# Substitutions at the interface of an antibody Fv and a NUMOD4 domain-containing protein

The antibody Fv covered a surface of strands, helix and loops on its target, a NUMOD4 domain-containing protein from Cytophagales. This surface combined a leucine-rich hydrophobic patch with tryptophans and arginines. All structures and binding effects described here were computed, and none was tested experimentally.

Target sequence: MKTRQIVVGVNRVWDIDGYSTYFFDAKGAFYRFNARGEVIPLKRTMKRYTQGYVLKSRFFSLSQLRPMLRWHNRDEPAKNHPADF

Starting Fv: VH: QVQLVQSGAEVKKPGASVKVSCKASGYTFTDDFIHWVRQAPGQGLEWMGYINPKSGNTKYAQNFQDRVTMTRDTSISTAYMELSRLRSDDTAVYYCARSPPTADGASFDYWGQGTTVTVSS VL: DIVMSQSPSSLSASVGDRVTITCKSSQSIYYSGLLFNYLAWYQQKPGKSPKLLIYWADKLQSGVPDRFSGSGSGTDFTLTISSLQPEDFATYYCQQSDDGWTFGQGTKLEIK

Here is the predicted structure of the unmutated complex.
Amino acid sequence: MKTRQIVVGVNRVWDIDGYSTYFFDAKGAFYRFNARGEVIPLKRTMKRYTQGYVLKSRFFSLSQLRPMLRWHNRDEPAKNHPADF
Amino acid sequence: QVQLVQSGAEVKKPGASVKVSCKASGYTFTDDFIHWVRQAPGQGLEWMGYINPKSGNTKYAQNFQDRVTMTRDTSISTAYMELSRLRSDDTAVYYCARSPPTADGASFDYWGQGTTVTVSS
Amino acid sequence: DIVMSQSPSSLSASVGDRVTITCKSSQSIYYSGLLFNYLAWYQQKPGKSPKLLIYWADKLQSGVPDRFSGSGSGTDFTLTISSLQPEDFATYYCQQSDDGWTFGQGTKLEIK
């Protein structure tokens, strides 16, 4: 079992509809919260020539995820926020 | 089915104010943002700002910050843009446009028909 | 502010021609998380409001003819009309939505 990297100071930019513990930052990196509230970086995966991510043991392609994106700050239209570290 | 219907043309003198309305139908008004964009004769499109109809929160482009007020009345699904201290170079067509709060909604998918505002002595 | 520069400012073409219009942003508007760009294309006919054609740089809006296509990434983008039709004579605008909402200056496509 590999030691997991814990990331500090990541700003949430894009949330995933229906998957409240998963998010993207401004630079396009993907993360989730673990049970202890720690931010865990997640890698892009490949399934049958299709790029995507695994959320709660289910694979989603990039094209499936795009319409599920929701801007984290719901008081603003969707836009890119700089990450603060 | 989604429709944004704007108020009629206005003729104003310098120093006056104008208030343009944008009535939404065919969707839940409070789900999407309303942007205002203007176009001077023979010129390109200029973004002025947005309102979130759910909260009433606004953001204005820097060039309009001191003169524009955007409001809404959710009971009649209507957004408003008011521009004060009008100058002749404010003569333009004023559009409202909607955007959803999603990544694909960063684009303006539905536009009002436009409201011509003429500012002349 | 992200500045959007279109080229050419105007062009003349005939029905049936293949037309390309370019748009350049002053900084990258690419989002690597889901491999899209914060870039849209609009069509505007005289006396009418703009109409969305393309979003995410290369995704065709519903109801738009497939002779329209978008390409490019990062700072350099292209709108292509594969076989020009009489109803395509209009002004075309690109727009970024990465930081604020800014439009290119427009490209007027006229009948030759």

Binder residues are marked HC (heavy chain) or LC (light chain) and numbered sequentially along each chain; target residues have no prefix. At the start, LC CDR1 made most of the contacts, reaching from W14 to the patch formed by F24, L62, L65 and L69. HC CDR3 paired with the backbone of W71, and HC CDR2 met D75. Each variant was compared with the parent sequence, the best design up to that point.

## 1. LC Y31K and LC L34F

LC Y31 lay against W14 and G28 and hydrogen-bonded to the D25 backbone, while LC L34 sat in the hydrophobic patch. The double substitution was predicted to weaken binding. No reliable pose emerged, but losing the ring beside W14 or crowding the patch could have been responsible.

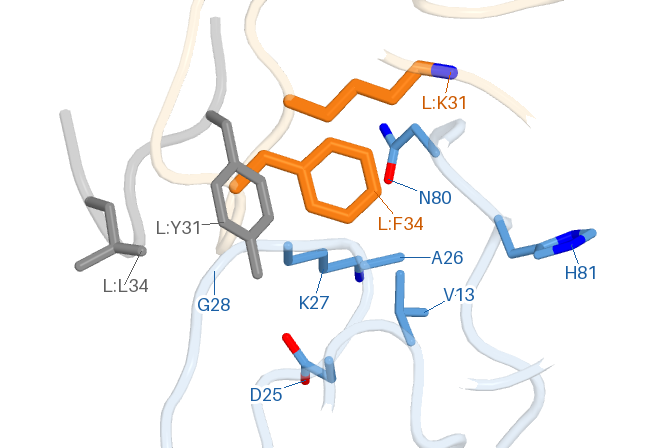
LC Y31K and LC L34F overlaid on the parent pose near D25 to G28, with old side chains gray, new ones orange and target residues blue. Each close-up shows one of several predicted models, with close polar atoms joined by dashes; the description keeps to bonds found in a majority of the models.

## 2. HC S55R and LC Y31P

HC S55 hydrogen-bonded to D75, and LC Y31 touched W14, D25 and G28. This variant scored below the parent sequence and could not be placed with confidence. Proline lacks tyrosine's aromatic ring and restricts the backbone, a plausible cost, though the arginine may also have contributed.

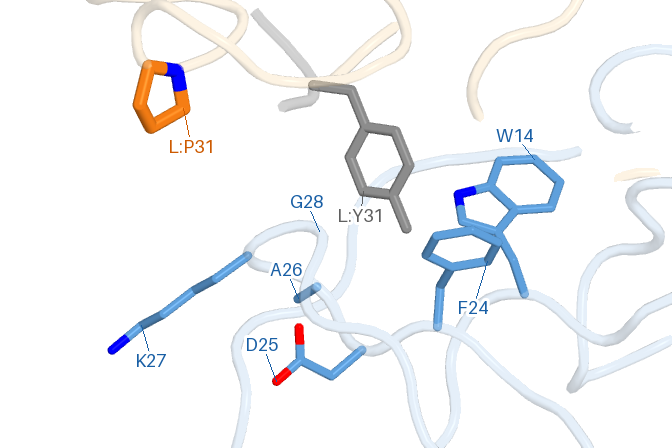
LC Y31P overlaid on the parent pose near W14, D25 and G28.

## 3. HC N52D

HC N52 also formed a hydrogen bond with D75. Aspartate left predicted binding about the same and was not retained. Neighboring carboxylates might be expected to repel, and the uncertain pose did not explain the tolerance.

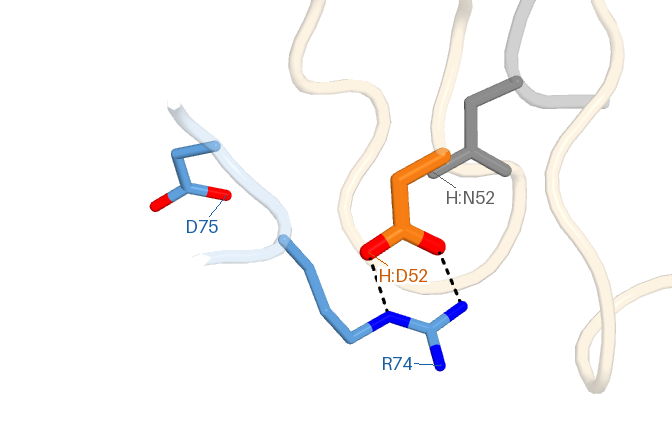
HC N52D beside R74 and D75.

## 4. HC N52K and LC G33L

HC N52 contacted D75, while the backbone of LC G33 hydrogen-bonded to R44 and Y53. Together the substitutions underperformed in silico. The model gave no dependable placement; leucine may have been too bulky where the loop approached the target closely.

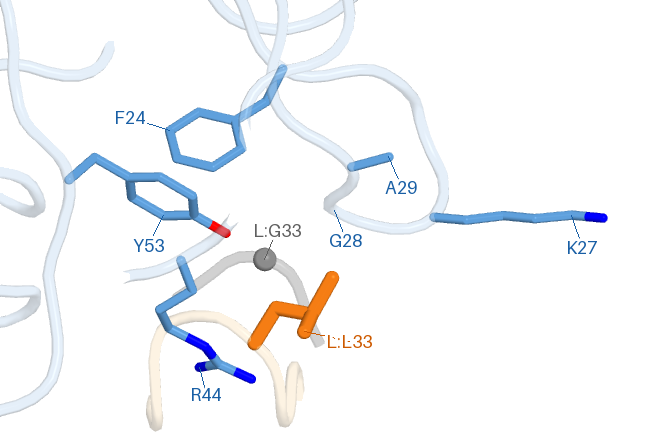
LC G33L near F24, G28, R44 and Y53.

## 5. LC Y31D and LC L34K

Charged residues replaced LC Y31, beside W14, and LC L34, in the hydrophobic patch. The variant was predicted to bind more weakly. Its contacts were unresolved, but moving charges from water onto nonpolar surfaces is generally costly.

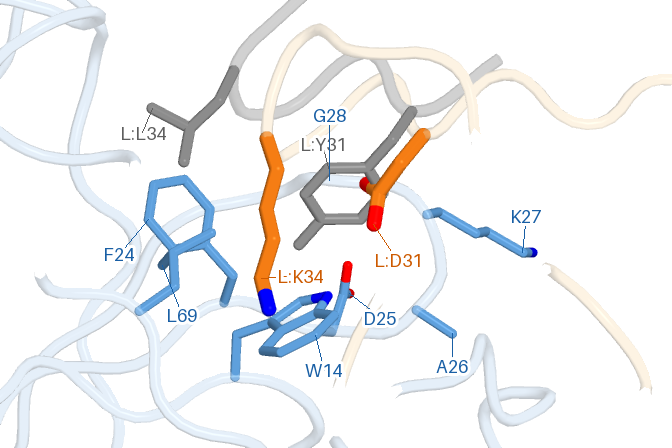
LC Y31D and LC L34K overlaid on the parent pose near W14, F24 and L69.

## 6. LC Y38M

LC Y38 both rested against W14 and hydrogen-bonded to it. Methionine was predicted to diminish binding. Although the pose was uncertain, a flexible thioether probably could not stand in for the ring and its hydroxyl.

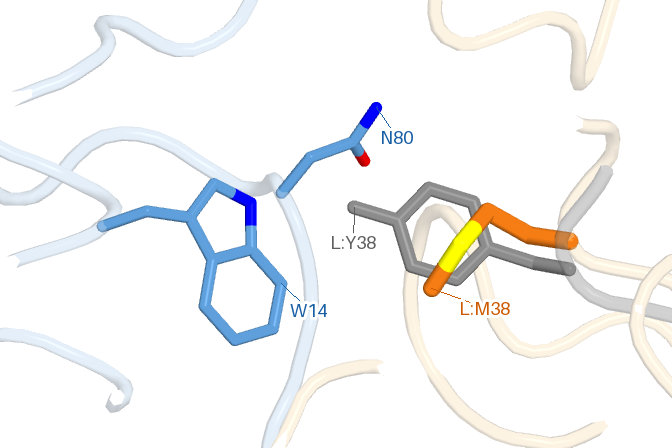
LC Y38M near W14 and N80.

## 7. LC L35E

LC L35 touched L62 and hydrogen-bonded to R66 through its backbone. Glutamate was predicted to strengthen binding, and this variant became the parent sequence. LC E35 kept the L62 contact and added a salt bridge to R44. It likely suited this border of the patch because its methylenes could lie against leucine while its carboxylate reached arginine.

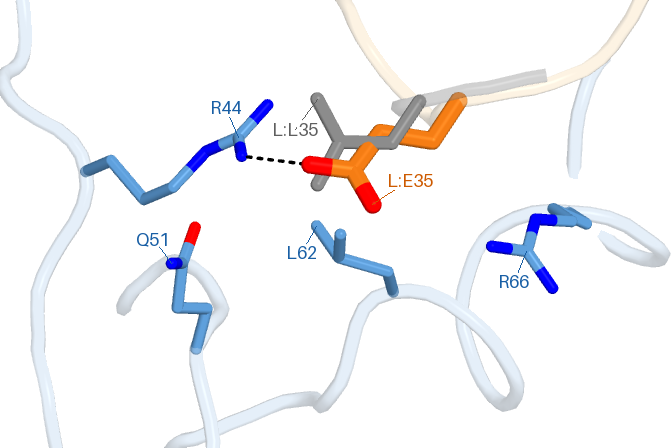
LC L35E among R44, Q51, L62 and R66.

## 8. LC G33D

In the new parent sequence, the LC G33 backbone hydrogen-bonded to R44. Aspartate scored far below glycine and yielded no trustworthy pose. An acid near R44 was therefore not sufficient; this position may demand glycine's small size or backbone freedom.

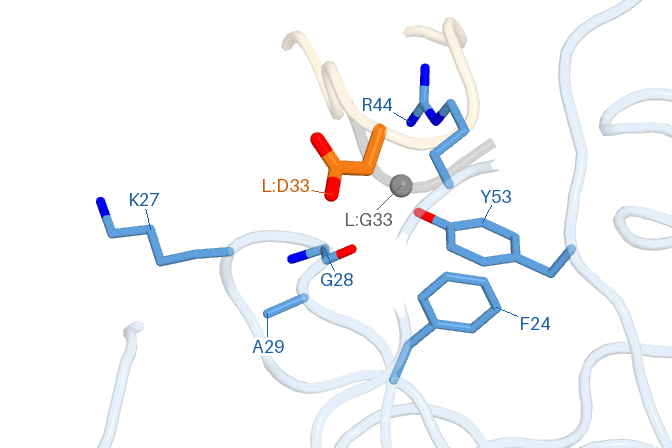
LC G33D near F24, G28, R44 and Y53.

## 9. LC E35Q

LC E35 paired with R44 and leaned on L62. Its neutral counterpart, glutamine, was predicted to weaken binding. The L62 contact survived, but the salt bridge disappeared, as did a contact between LC Y31 and A26. Because the two side chains have nearly the same shape, the comparison pointed to charge as glutamate's advantage.

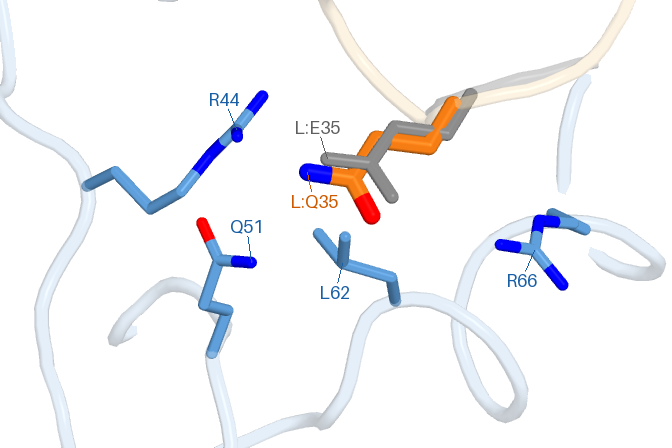
LC E35Q among R44, Q51, L62 and R66.

## 10. HC A106L and LC L34V

HC A106 had no consistent target contact, whereas LC L34 touched F24, L62, L65, R66 and L69. The variant outperformed the parent sequence in silico, and both substitutions were carried forward.

HC L106 reached W14 and W71. LC V34 gave up L62 but kept its other neighbors and its backbone hydrogen bond to R66. Elsewhere, L69 lost a backbone hydrogen bond with HC A103 and contact with LC F36. Added nonpolar cover for the tryptophans, an easier fit for valine, or both may have outweighed these losses.

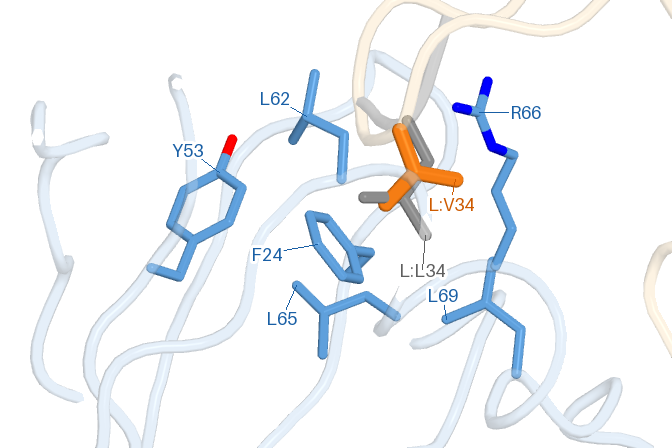
LC L34V among F24, L62, L65, R66 and L69.

## 11. LC G33S and LC V34L

The LC G33 backbone hydrogen-bonded to R44 and Y53, next to LC V34 in the patch. This pair of substitutions was predicted to diminish binding sharply. Serine added contacts with F24 and G28 and leucine regained L62, but LC Y31 lost A26 and LC S32 lost its hydrogen bond to the K27 backbone. Extra bulk at adjacent positions may have displaced the rest of the loop.

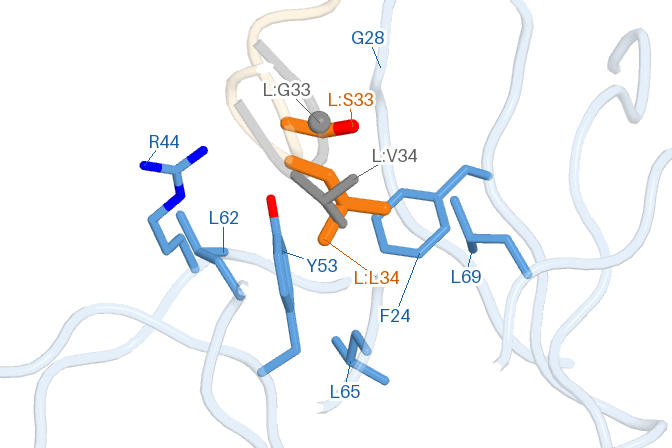
LC G33S and LC V34L near F24, G28, R44 and L62.

## 12. HC F33Y and HC P100R

HC F33 lay against W71 and N73, while HC P100 made no lasting contact. The variant was predicted to bind more tightly and became the parent sequence. HC Y33 retained only W71, HC R100 found no stable partner, and HC A103 recovered its backbone hydrogen bond with L69. The substituted residues' own contacts did not explain the gain, although replacing proline may have let HC CDR3 settle against the target strand.

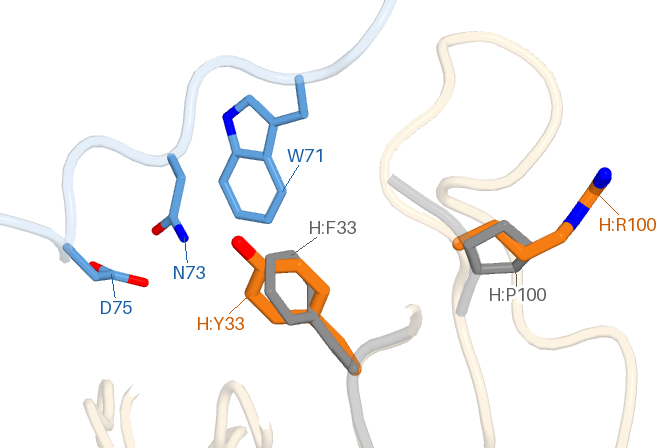
HC F33Y and HC P100R with W71, N73 and D75.

## 13. LC S32D and LC F36Y

LC S32 hydrogen-bonded to the K27 backbone and, through its own backbone, to R44; LC F36 touched W14 and R66. The variant scored far below the parent sequence. Aspartate kept only the R44 bond, and tyrosine merely grazed W14, R66 and L69. Loss of serine's hydrogen-bond donor, poorer seating of the ring, or both could account for the drop.

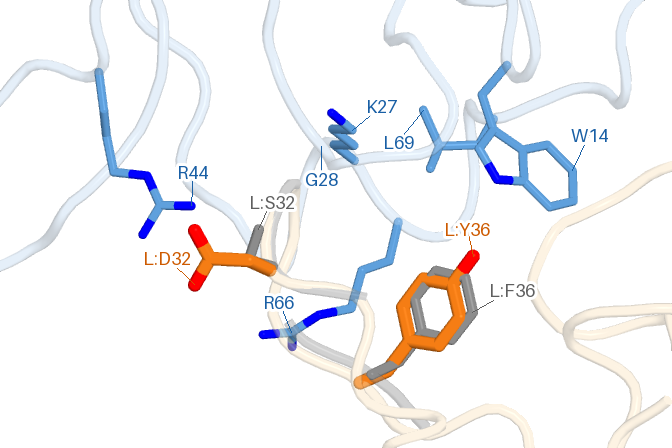
LC S32D and LC F36Y near W14, K27, R44 and R66.

## 14. LC A57G

LC A57, in CDR2, had no persistent contact with the target. Glycine left predicted binding essentially unchanged and was not adopted. It formed no regular contact either, consistent with a position outside the interface.

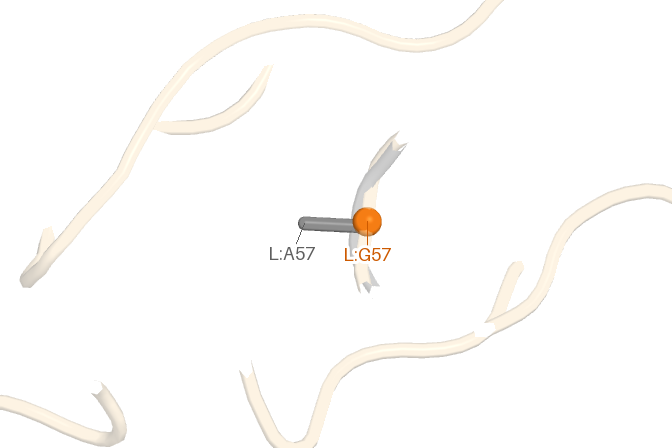
LC A57G, with no target residue close enough to draw.

## 15. HC S55H and HC P101W

HC S55 no longer contacted the target steadily, and HC P101 paired backbone to backbone with W71. The variant scored about level with the parent sequence, which was kept. Histidine reached E76, and tryptophan lay against R70 while preserving the W71 bond. That main-chain bond apparently tolerated a very different side chain, and the added contacts brought no evident net benefit.

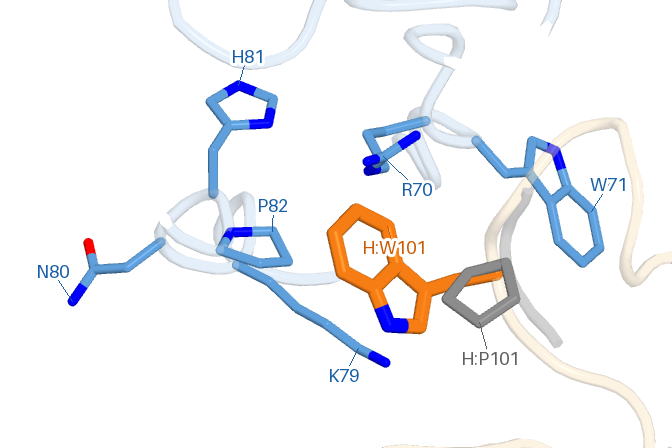
HC P101W near R70 and W71.

## 16. LC E35Y

LC E35 engaged R44, L62 and, through its backbone, R66. Tyrosine underperformed in silico. It hydrogen-bonded to R44 and Q51 and still touched L62, but the salt bridge and R66 bond were gone, and LC V34 lost L65. As with glutamine, a neutral polar group seemed a poor replacement for the charge.

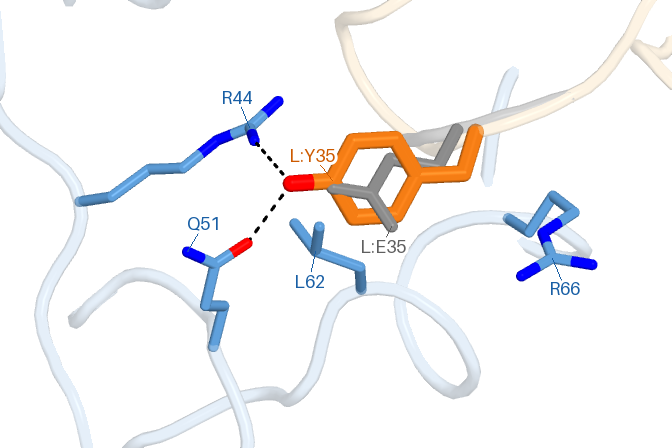
LC E35Y among R44, Q51, L62 and R66.

## 17. LC Y31W and LC V34Y

LC Y31 contacted W14, D25, A26 and G28, and LC V34 occupied the hydrophobic patch. With both enlarged, the Fv was predicted to bind far more weakly. No reliable pose was obtained, but overfilling of one or both sites was a plausible cause.

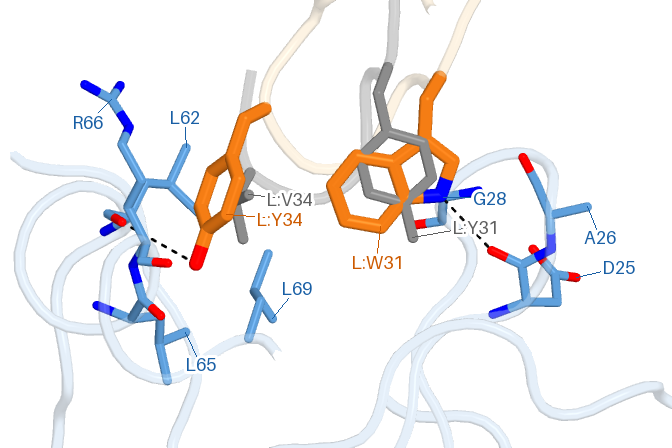
LC Y31W and LC V34Y near D25, G28, L65 and L69.

## Final design and interface preferences

Variant 12 was the best design overall. It combined LC L34V and LC L35E with HC F33Y, HC P100R and HC A106L, had a confidently modeled interface, and was predicted to bind far more tightly than the starting Fv.

Final Fv: VH: QVQLVQSGAEVKKPGASVKVSCKASGYTFTDDYIHWVRQAPGQGLEWMGYINPKSGNTKYAQNFQDRVTMTRDTSISTAYMELSRLRSDDTAVYYCARSRPTADGLSFDYWGQGTTVTVSS VL: DIVMSQSPSSLSASVGDRVTITCKSSQSIYYSGVEFNYLAWYQQKPGKSPKLLIYWADKLQSGVPDRFSGSGSGTDFTLTISSLQPEDFATYYCQQSDDGWTFGQGTKLEIK

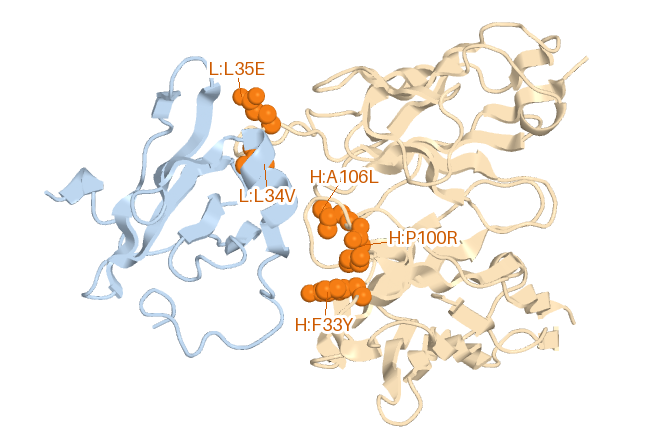
The final complex, with the target pale blue, the binder pale orange and side chains that differ from the start as orange spheres.

The predictions favored a closely fitted LC CDR1 as the core of the interface. The clearest preference was for a negative charge at LC position 35, facing R44, where glutamate outperformed leucine, glutamine and tyrosine in silico. Single substitutions also supported keeping the aromatic LC Y38 against W14 and the minimal LC G33 beside R44.

Evidence from paired substitutions was less specific. It favored tyrosine at LC position 31, a small hydrogen-bond donor at 32, a compact aliphatic residue at 34 and phenylalanine at 36. In the favored HC, a leucine at position 106 covered W14, an aromatic ring at 33 met W71, and the CDR3 backbone paired with L69 and W71.

The models argued against adding a side chain at LC G33, replacing LC Y31, or placing aromatic or charged residues at LC position 34. They favored matching charge at the edge of the hydrophobic patch and preserving the loop's hydrogen bonds over simply adding contacts.